Binding a helix and a sheet on a small secreted protein from Clavicipitaceae

A site that mixes aromatic rings with polar and charged groups poses a problem of balance: a binder has to cover the nonpolar surface without leaving buried polar atoms unpaired. The target here, a small secreted protein from Clavicipitaceae, presented such a site across a helical region, several strands and their adjoining loops. The binder was an 89-residue minibinder with three helices.

Target sequence: MKATQTILAGLVAASSAMAAPARAIQSGDVVRTKAAFQAQFSPAPVPKWTVEEVQRACAPDDGSCTWHLLIDTHVAGKTDVNFVVDGPGASRNNGGPQDFGDFTITSGYDPAGFTTFSAVDNKDGLIAFPAYSDAEVANGNVAAARDYDVYYLSS

Starting binder sequence: ISEKQAKKMTQQIFIKKGMLYAGLELLIEEGRKNGSDEVDRKIKKQVKKIKDYMRVNSYKLIKYLKKNADPKTTEKQKKKLLRVVNILN

Folding the sequences together gives this model.
């Protein structure tokens, strides 16, 4: 039985092919979570919103931070946003609703090191969710322009 | 709770969900560019945060609807929420 010893040695050497996904982005949890998002959020038939000139400037004592964003709908033009988060630890605080043109903007800080916004277009009942890492806005850095999917604002 | 307050609560939950999913998309993009154990840990935490938020706030909304809406509306919303929870599992 010549092949039996060679096959057993080869099988032992190759035995780890059934490993879990190498990275979390390939996991079943991520796939299911994206599917759950798609089940809840309806894409609107409009161009993605481009958010550009994104910069955060904080006072030295972290008593306030101002975010500059330009939101371009490619339909109604650009809205200039100067969104303020006040209070001690402003760079790690949530920002309450503030209005800029047709938009209502809210922010949330996550200890994982990022800020998310909700950007509501009150005229057309639309929403997008810009998000930026602490690294993207560190030291007055201007974050790269990014396109965001637009959804119906749904109750 | 008034009908106006219930609509406001439903919209706030919708917005908060969207912000949680946006955080996940940011972390996924970081992981796509520069995969690491730290980014994987953040992604797993964010998924757990989404699941926990969905479970708690879906339950609150169903309890409200049972008390304040007709049975047909309540059952429709319950089916939608249970479908989402099932997808997450």
């Amino acid at each position: 039985m010549k092949a039996t010893q060679t096959i057993l040695a080869g099988l032992v050497a190759a035995s780890s092919a059934m490993a879990a996904p190498a990275r979390a982005i390939q996991s079943g949890d991520v796939v299911r979570t994206k599917a759950a998002f798609q089940a809840q959020f309806s894409p609107a038939p409009v161009p993605k919103w481009t958010v550009e000139e994104v910069q955060r400037a904080c006072a030295p004592d972290d008593g306030s931070c101002t975010w500059h964003l330009l939101i371009d709908t490619h339909v109604a033009g650009k809205t200039d946003v100067n969104f303020v988060v006040d209070g001690p630890g402003a760079s790690r605080n949530n920002g309450g609703p503030q209005d800029f043109g047709d938009f209502t903007i809210t922010s949330g800080y996550d200890p994982a090191g990022f800020t998310t916004f909700s950007a509501v277009d009150n005229k057309d009942g639309l929403i997008a969710f810009p998000a930026y890492s602490d690294a993207e806005v560190a030291n007055g850095n201007v974050a790269a322009a990014r396109d965001y999917d637009v959804y119906y604002l749904s109750s | 709770i008034s009908e106006k307050q219930a609509k406001k609560m439903t919209q706030q939950i919708f917005i908060k969900k969207g912000m949680l999913y946006a955080g996940l998309e940011l972390l996924i993009e970081e992981g796509r560019k520069n995969g690491s154990d730290e980014v994987d840990r953040k992604i797993k935490k964010q998924v757990k945060k989404i699941k926990d938020y969905m479970r708690v706030n879906s339950y609150k909304l169903i309890k409200y609807l049972k008390k304040n809406a007709d049975p047909k509306t309540t059952e429709k919303q319950k089916k939608k929420l249970l479908r989402v929870v099932n997808i997450l599992n």

All structures and outcomes were computed rather than measured, with each effect judged by comparing predicted interfaces. Every variant carried a substitution in the binder and was compared with the parent, the best design up to that point.

1. D to M at position 40, in helix 2, left the ranking about the same, and the parent was kept. The aspartate had formed a salt bridge with target R23 and a hydrogen bond to the backbone of target A24. Methionine instead lay against target P21, A24 and I25, and binder D37 also lost its salt bridge to the arginine. New nonpolar contact may have offset the lost polar bonds.

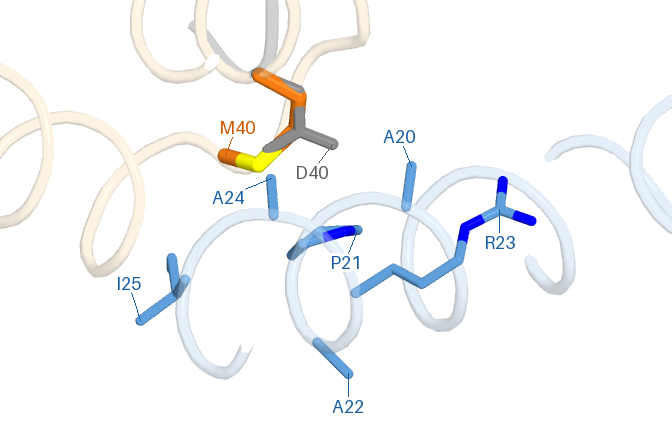
D to M at position 40, with the old side chain in gray, the new one in orange and target residues, including P21, R23, A24 and I25, in blue. Only one of the repeated predictions is pictured each time, with dashes for its possible hydrogen bonds; the description keeps to bonds found in a majority of the models.

2. G to W at position 18, in helix 1, ranked lower and was discarded. Glycine had only grazed target F41 and F129, whereas the indole packed against both and reached target F37 and Y151. Nearby, binder F14 lost contact with target L153, and binder M19 with target S118. The large ring probably entered this aromatic cluster at the expense of its neighbours' fit.

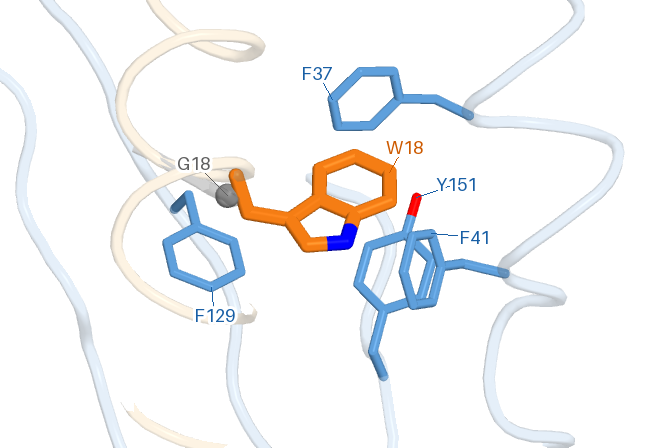
G to W at position 18, with target F37, F41, F129 and Y151.

3. I to V at position 87, in helix 3, made no appreciable difference and was not kept. Isoleucine had touched R32, A35 and A36 on the target helix, and the shorter valine retained only A36. The extra reach apparently contributed little.

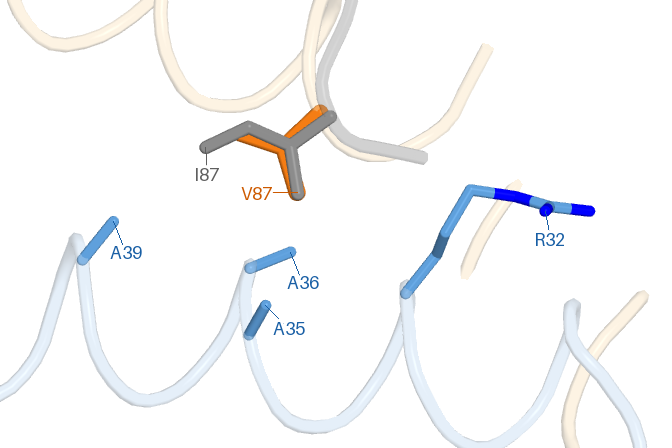
I to V at position 87, with target R32, A35, A36 and A39.

4. With I to L at position 15, in helix 1, the variant ranked level with the parent, which stayed in place. Isoleucine had sat loosely over the target strands. Leucine settled against target S118 and I127, while binder Q11 lost contact with target L153. Moving the branch of a nonpolar side chain seemed to trade one modest contact for another.

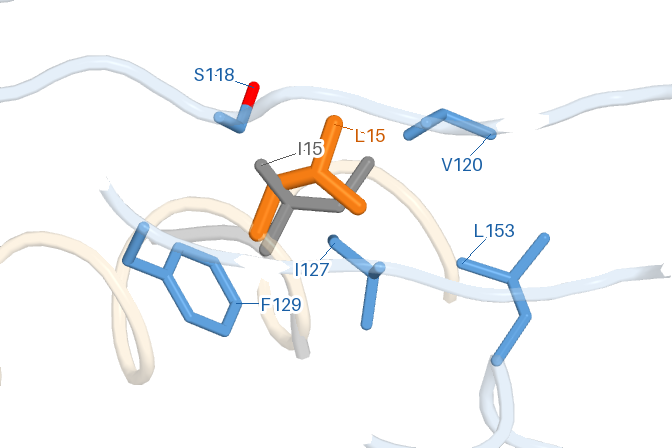
I to L at position 15, with target S118, V120, I127, F129 and L153.

5. I to L at position 43, in helix 2, made the design less likely to bind, by the model, and was dropped. Leucine kept isoleucine's contact with target A24 and added target I25. In helix 1, binder E25 gained a salt bridge to target K34, but binder Y21 lost its packing against target T33 and its hydrogen bond to target Q40. The cost may therefore have arisen away from the substitution, in the seating of helix 1.

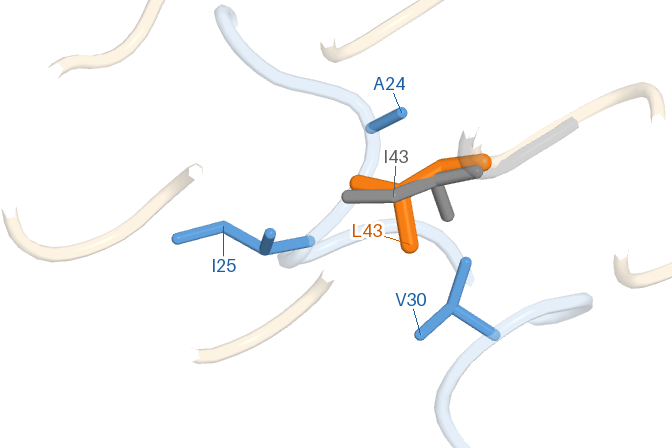
I to L at position 43, with target A24, I25 and V30.

6. M to Y at position 19, in helix 1, lowered the ranking, so methionine stayed. It had stretched across the target sheet, touching S107, T116, F117 and S118 as well as nearby F129. Tyrosine kept these partners, added target G108 and formed a hydrogen bond to the backbone of target T106. However, binder Y21 lost its hydrogen bond to target Q40 and its contact with target F41, suggesting that the rigid ring displaced a helix that the flexible thioether had left undisturbed.

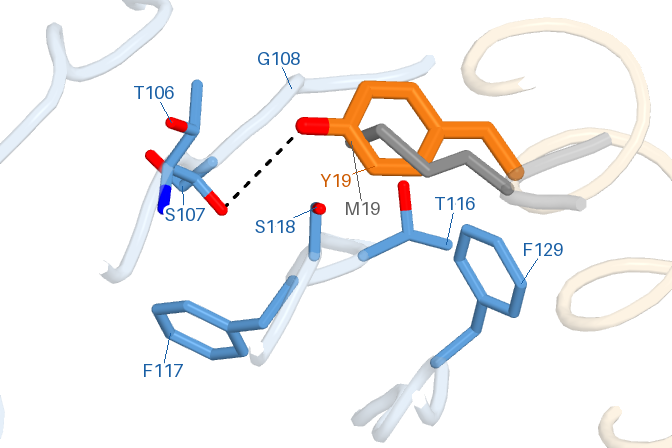
M to Y at position 19, with target T106, S107, G108, T116, F117, S118 and F129.

7. G to R at position 23, in helix 1, ranked about the same and was not adopted. Glycine had made only glancing contact with target F114 and T116. Arginine formed a salt bridge with target D110, while binder K42 lost its hydrogen bond to the backbone of target A112. Charged groups must shed water to pair, which may also have limited the return.

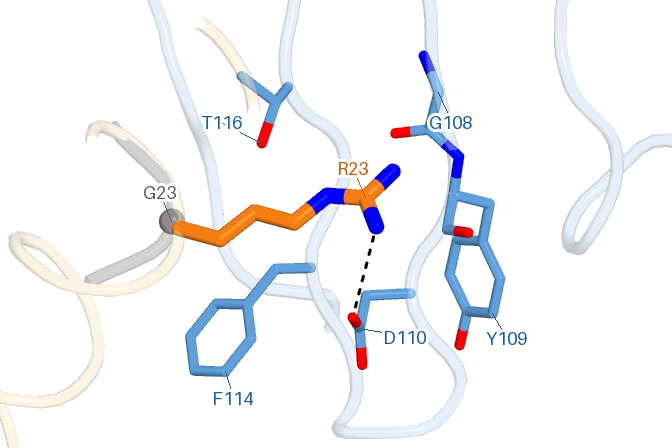
G to R at position 23, with target D110, F114 and T116.

8. G to V at position 23 left the design about as likely to bind, by the model, and glycine remained. Valine added packing against target D110 and F114, but binder M19 lost target F129 and binder L26 lost target Y132 and S133. As with arginine, filling this space appeared to cost contacts elsewhere.

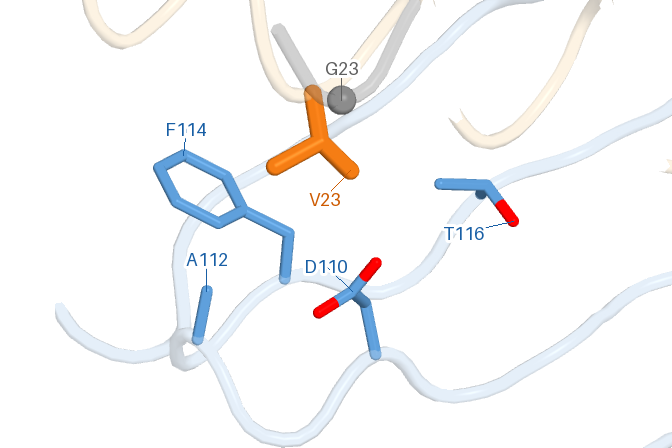
G to V at position 23, with target D110, A112, F114 and T116.

9. L to I at position 26, in helix 1, was neutral in rank, and the parent stood. Leucine had touched target F114, A131, Y132 and S133. Isoleucine held only F114 and A131, and binder A22 drew away from target F129. The contacts with target Y132 and S133 thus seemed dispensable.

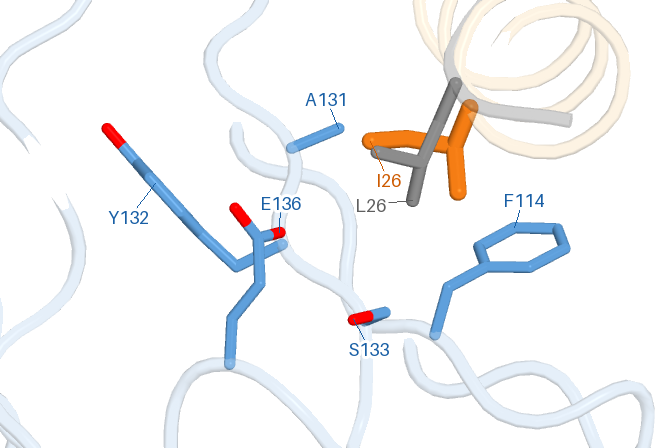
L to I at position 26, with target F114, A131, Y132 and S133.

10. After L to W at position 88, in helix 3, the ranking hardly moved, and leucine was retained. It had rested on target T33 and A36, whereas tryptophan found no consistent partner. The salt bridge from binder K51 to target D29 also disappeared. That these losses were tolerated suggested that this edge of the interface carried little load.

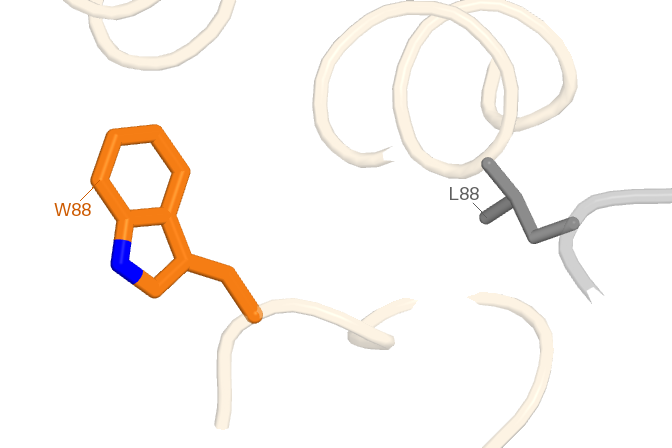
L to W at position 88, with the old binder superimposed on the new pose and no target residue near enough to draw.

11. G to A at position 31, in helix 1, ranked higher, and the variant became the parent. Both residues only brushed target I25, and elsewhere binder M54 lost contact with target Q40, so the contacts did not explain the gain. Alanine favors helices more than glycine does and may have steadied the binder's own fold.

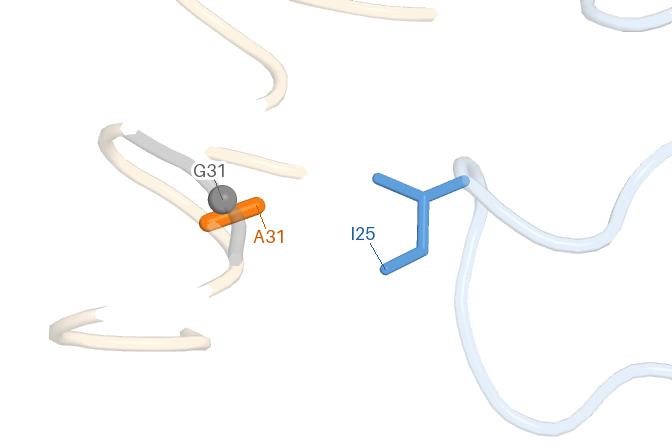
G to A at position 31, with target I25.

12. A to M at position 22, in helix 1, gave a variant less likely to bind, by the model, and it was set aside. Alanine had packed against target F129. Methionine kept that contact and added target F37, with no evident loss to account for the result. One possibility was that the longer chain crowded the space beside these rings.

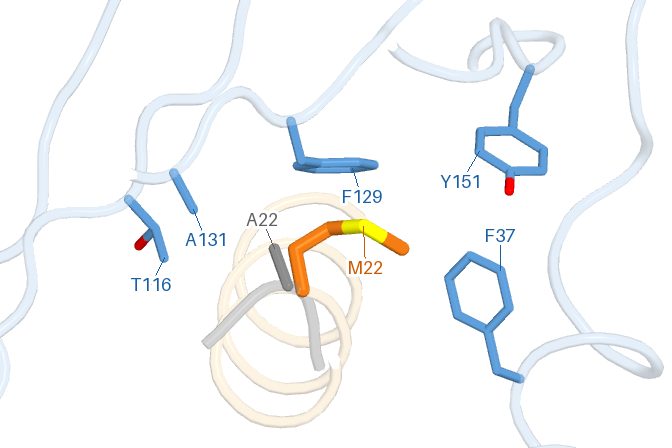
A to M at position 22, with target F37, T116, F129, A131 and Y151.

13. K to L at position 80, in helix 3, ranked below the parent and was not carried forward. Lysine had scarcely reached target S155, and leucine made no lasting contact. Further along the helix, binder V84, I87 and L88 lost their contacts with target Q40, A35 and T33, respectively. Replacing a charge with a nonpolar group may have shifted helix 3.

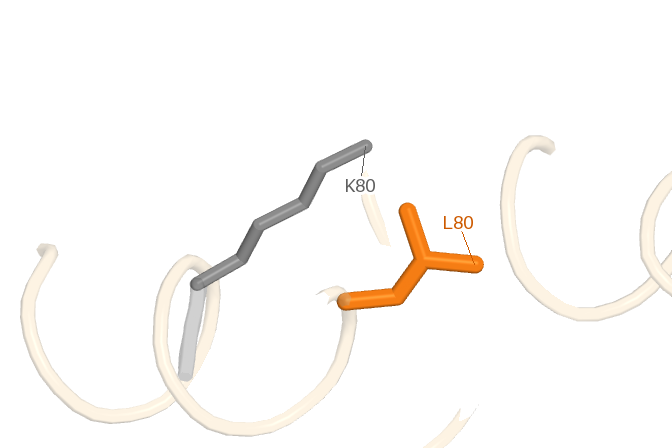
K to L at position 80, with the old binder overlaid on the new pose and no target residue within drawing range.

14. I to H at position 15 ranked lower, and isoleucine was kept. In this parent it packed against target I127 and L153. Histidine retained I127 and formed a hydrogen bond with target S118, but lost L153. Since leucine had been tolerated, the position appeared to prefer an aliphatic group, the hydrogen bond perhaps failing to repay the partial burial of a polar ring.

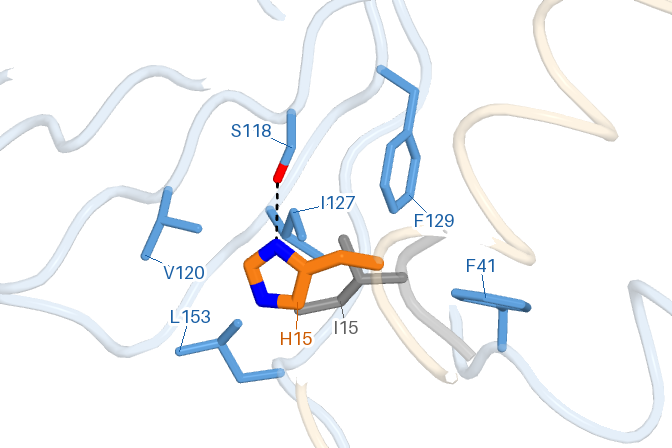
I to H at position 15, with target S118, I127, F129 and L153.

15. K to F at position 17, in helix 1, made the design more likely to bind, by the model, and this variant, still carrying A31, became the parent. Lysine had touched target A36 and Q40 and donated a hydrogen bond to the latter. Phenylalanine gave up Q40 and packed against target A36 and F37. Binder M19 also gained target T106, while binder V84 lost target Q40. A phenyl ring probably suited this methyl and aromatic surface better than a mobile, charged chain did.

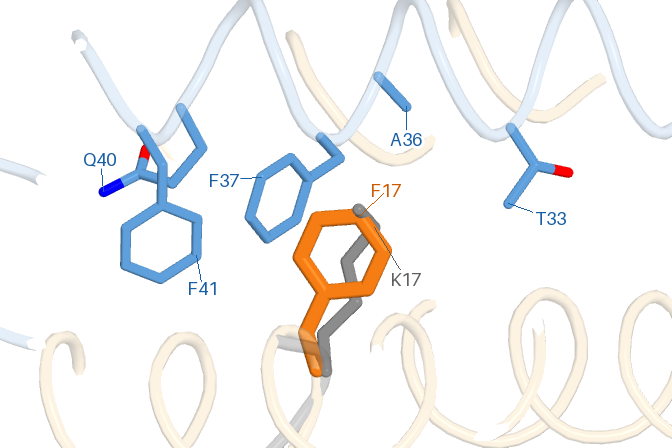
K to F at position 17, with target T33, A36, F37, Q40 and F41.

16. I to F at position 87 brought no real change in rank and was not kept. The ring preserved isoleucine's contacts with target A35 and A36 and added A39. Hydrogen bonds appeared between binder R83 and the backbone of target A39, and between the backbone of binder N89 and target R32. With valine also neutral, the position seemed indifferent to the size of its nonpolar group.

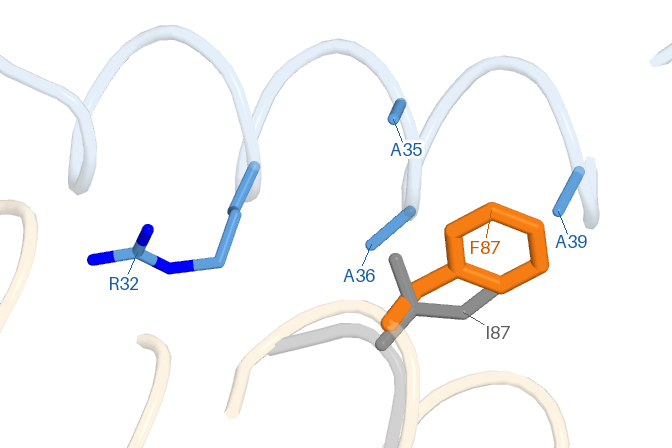
I to F at position 87, with target R32, A35, A36 and A39.

17. L to K at position 24, in helix 1, ranked alongside the parent and did not replace it. Leucine's packing against target T33 gave way to a hydrogen bond with the same residue. Binder V47 gained target V30 and T33, while binder D40 lost packing against target R23 and its hydrogen bond to the backbone of target A24. Threonine offers both a methyl and a hydroxyl, which may explain why either partner served.

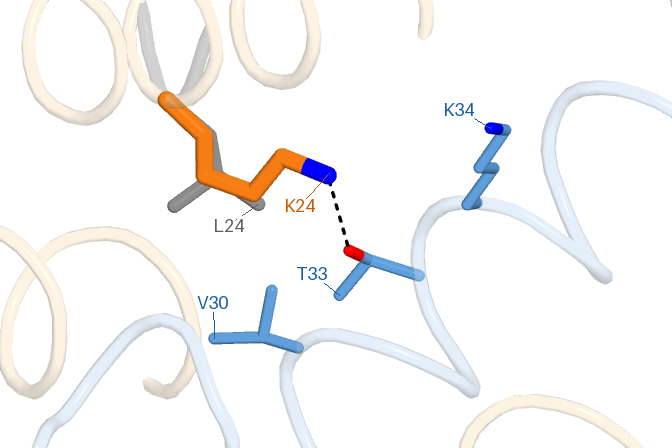
L to K at position 24, with target V30, T33 and K34.

18. L to E at position 27, in helix 1, left the ranking essentially unchanged, and leucine stayed. Both side chains lay against target F114, although the variant lost the contact of binder M19 with target T106 and the hydrogen bond of binder K42 to the backbone of target A112. Glutamate's methylene groups may have covered the ring while its carboxylate stayed in water.

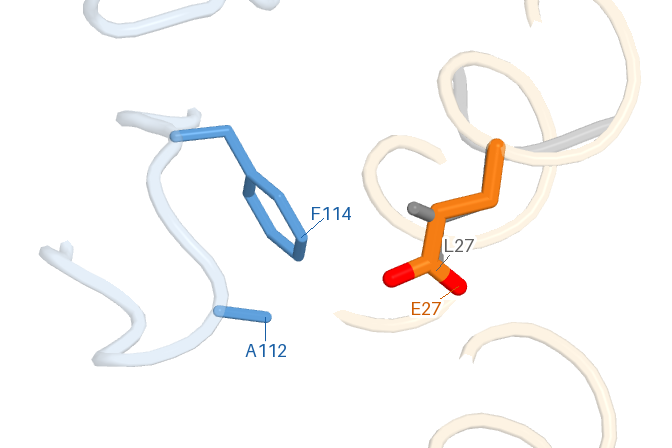
L to E at position 27, with target A112 and F114.

The best design combined G to A at position 31 with K to F at position 17. It ranked far higher than the starting design, and its interface was predicted with confidence.

Final binder sequence: ISEKQAKKMTQQIFIKFGMLYAGLELLIEEARKNGSDEVDRKIKKQVKKIKDYMRVNSYKLIKYLKKNADPKTTEKQKKKLLRVVNILN

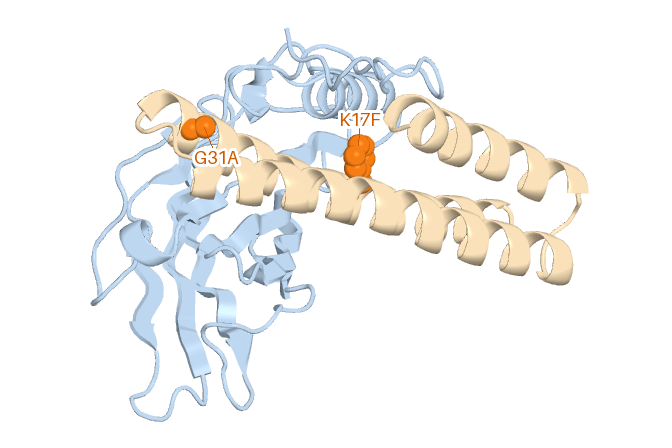
The whole final complex, with the target in pale blue, the binder in pale orange and the side chains that differ from the start as orange spheres.

The predictions favored a binder whose first helix lay closely along the target's aromatic residues F37, F129 and F114. On that helix they favored phenylalanine at position 17, an aliphatic residue at 15, flexible methionine across the sheet at 19, small residues at 18 and 22, and alanine over glycine at 31. Binder Y21 packed against the target helix, and helix 2 supplied salt bridges to target R23, D29 and D110, with isoleucine preferred to leucine at 43. Binder positions 23, 24, 26, 27, 40, 87 and 88 accepted the alternatives tried without benefit. The changes to avoid, by the model, were added bulk at 18, 19 or 22, a polar ring at 15 and leucine in place of lysine at 80. New contacts alone were a poor guide, since several substitutions that touched more of the target ranked lower.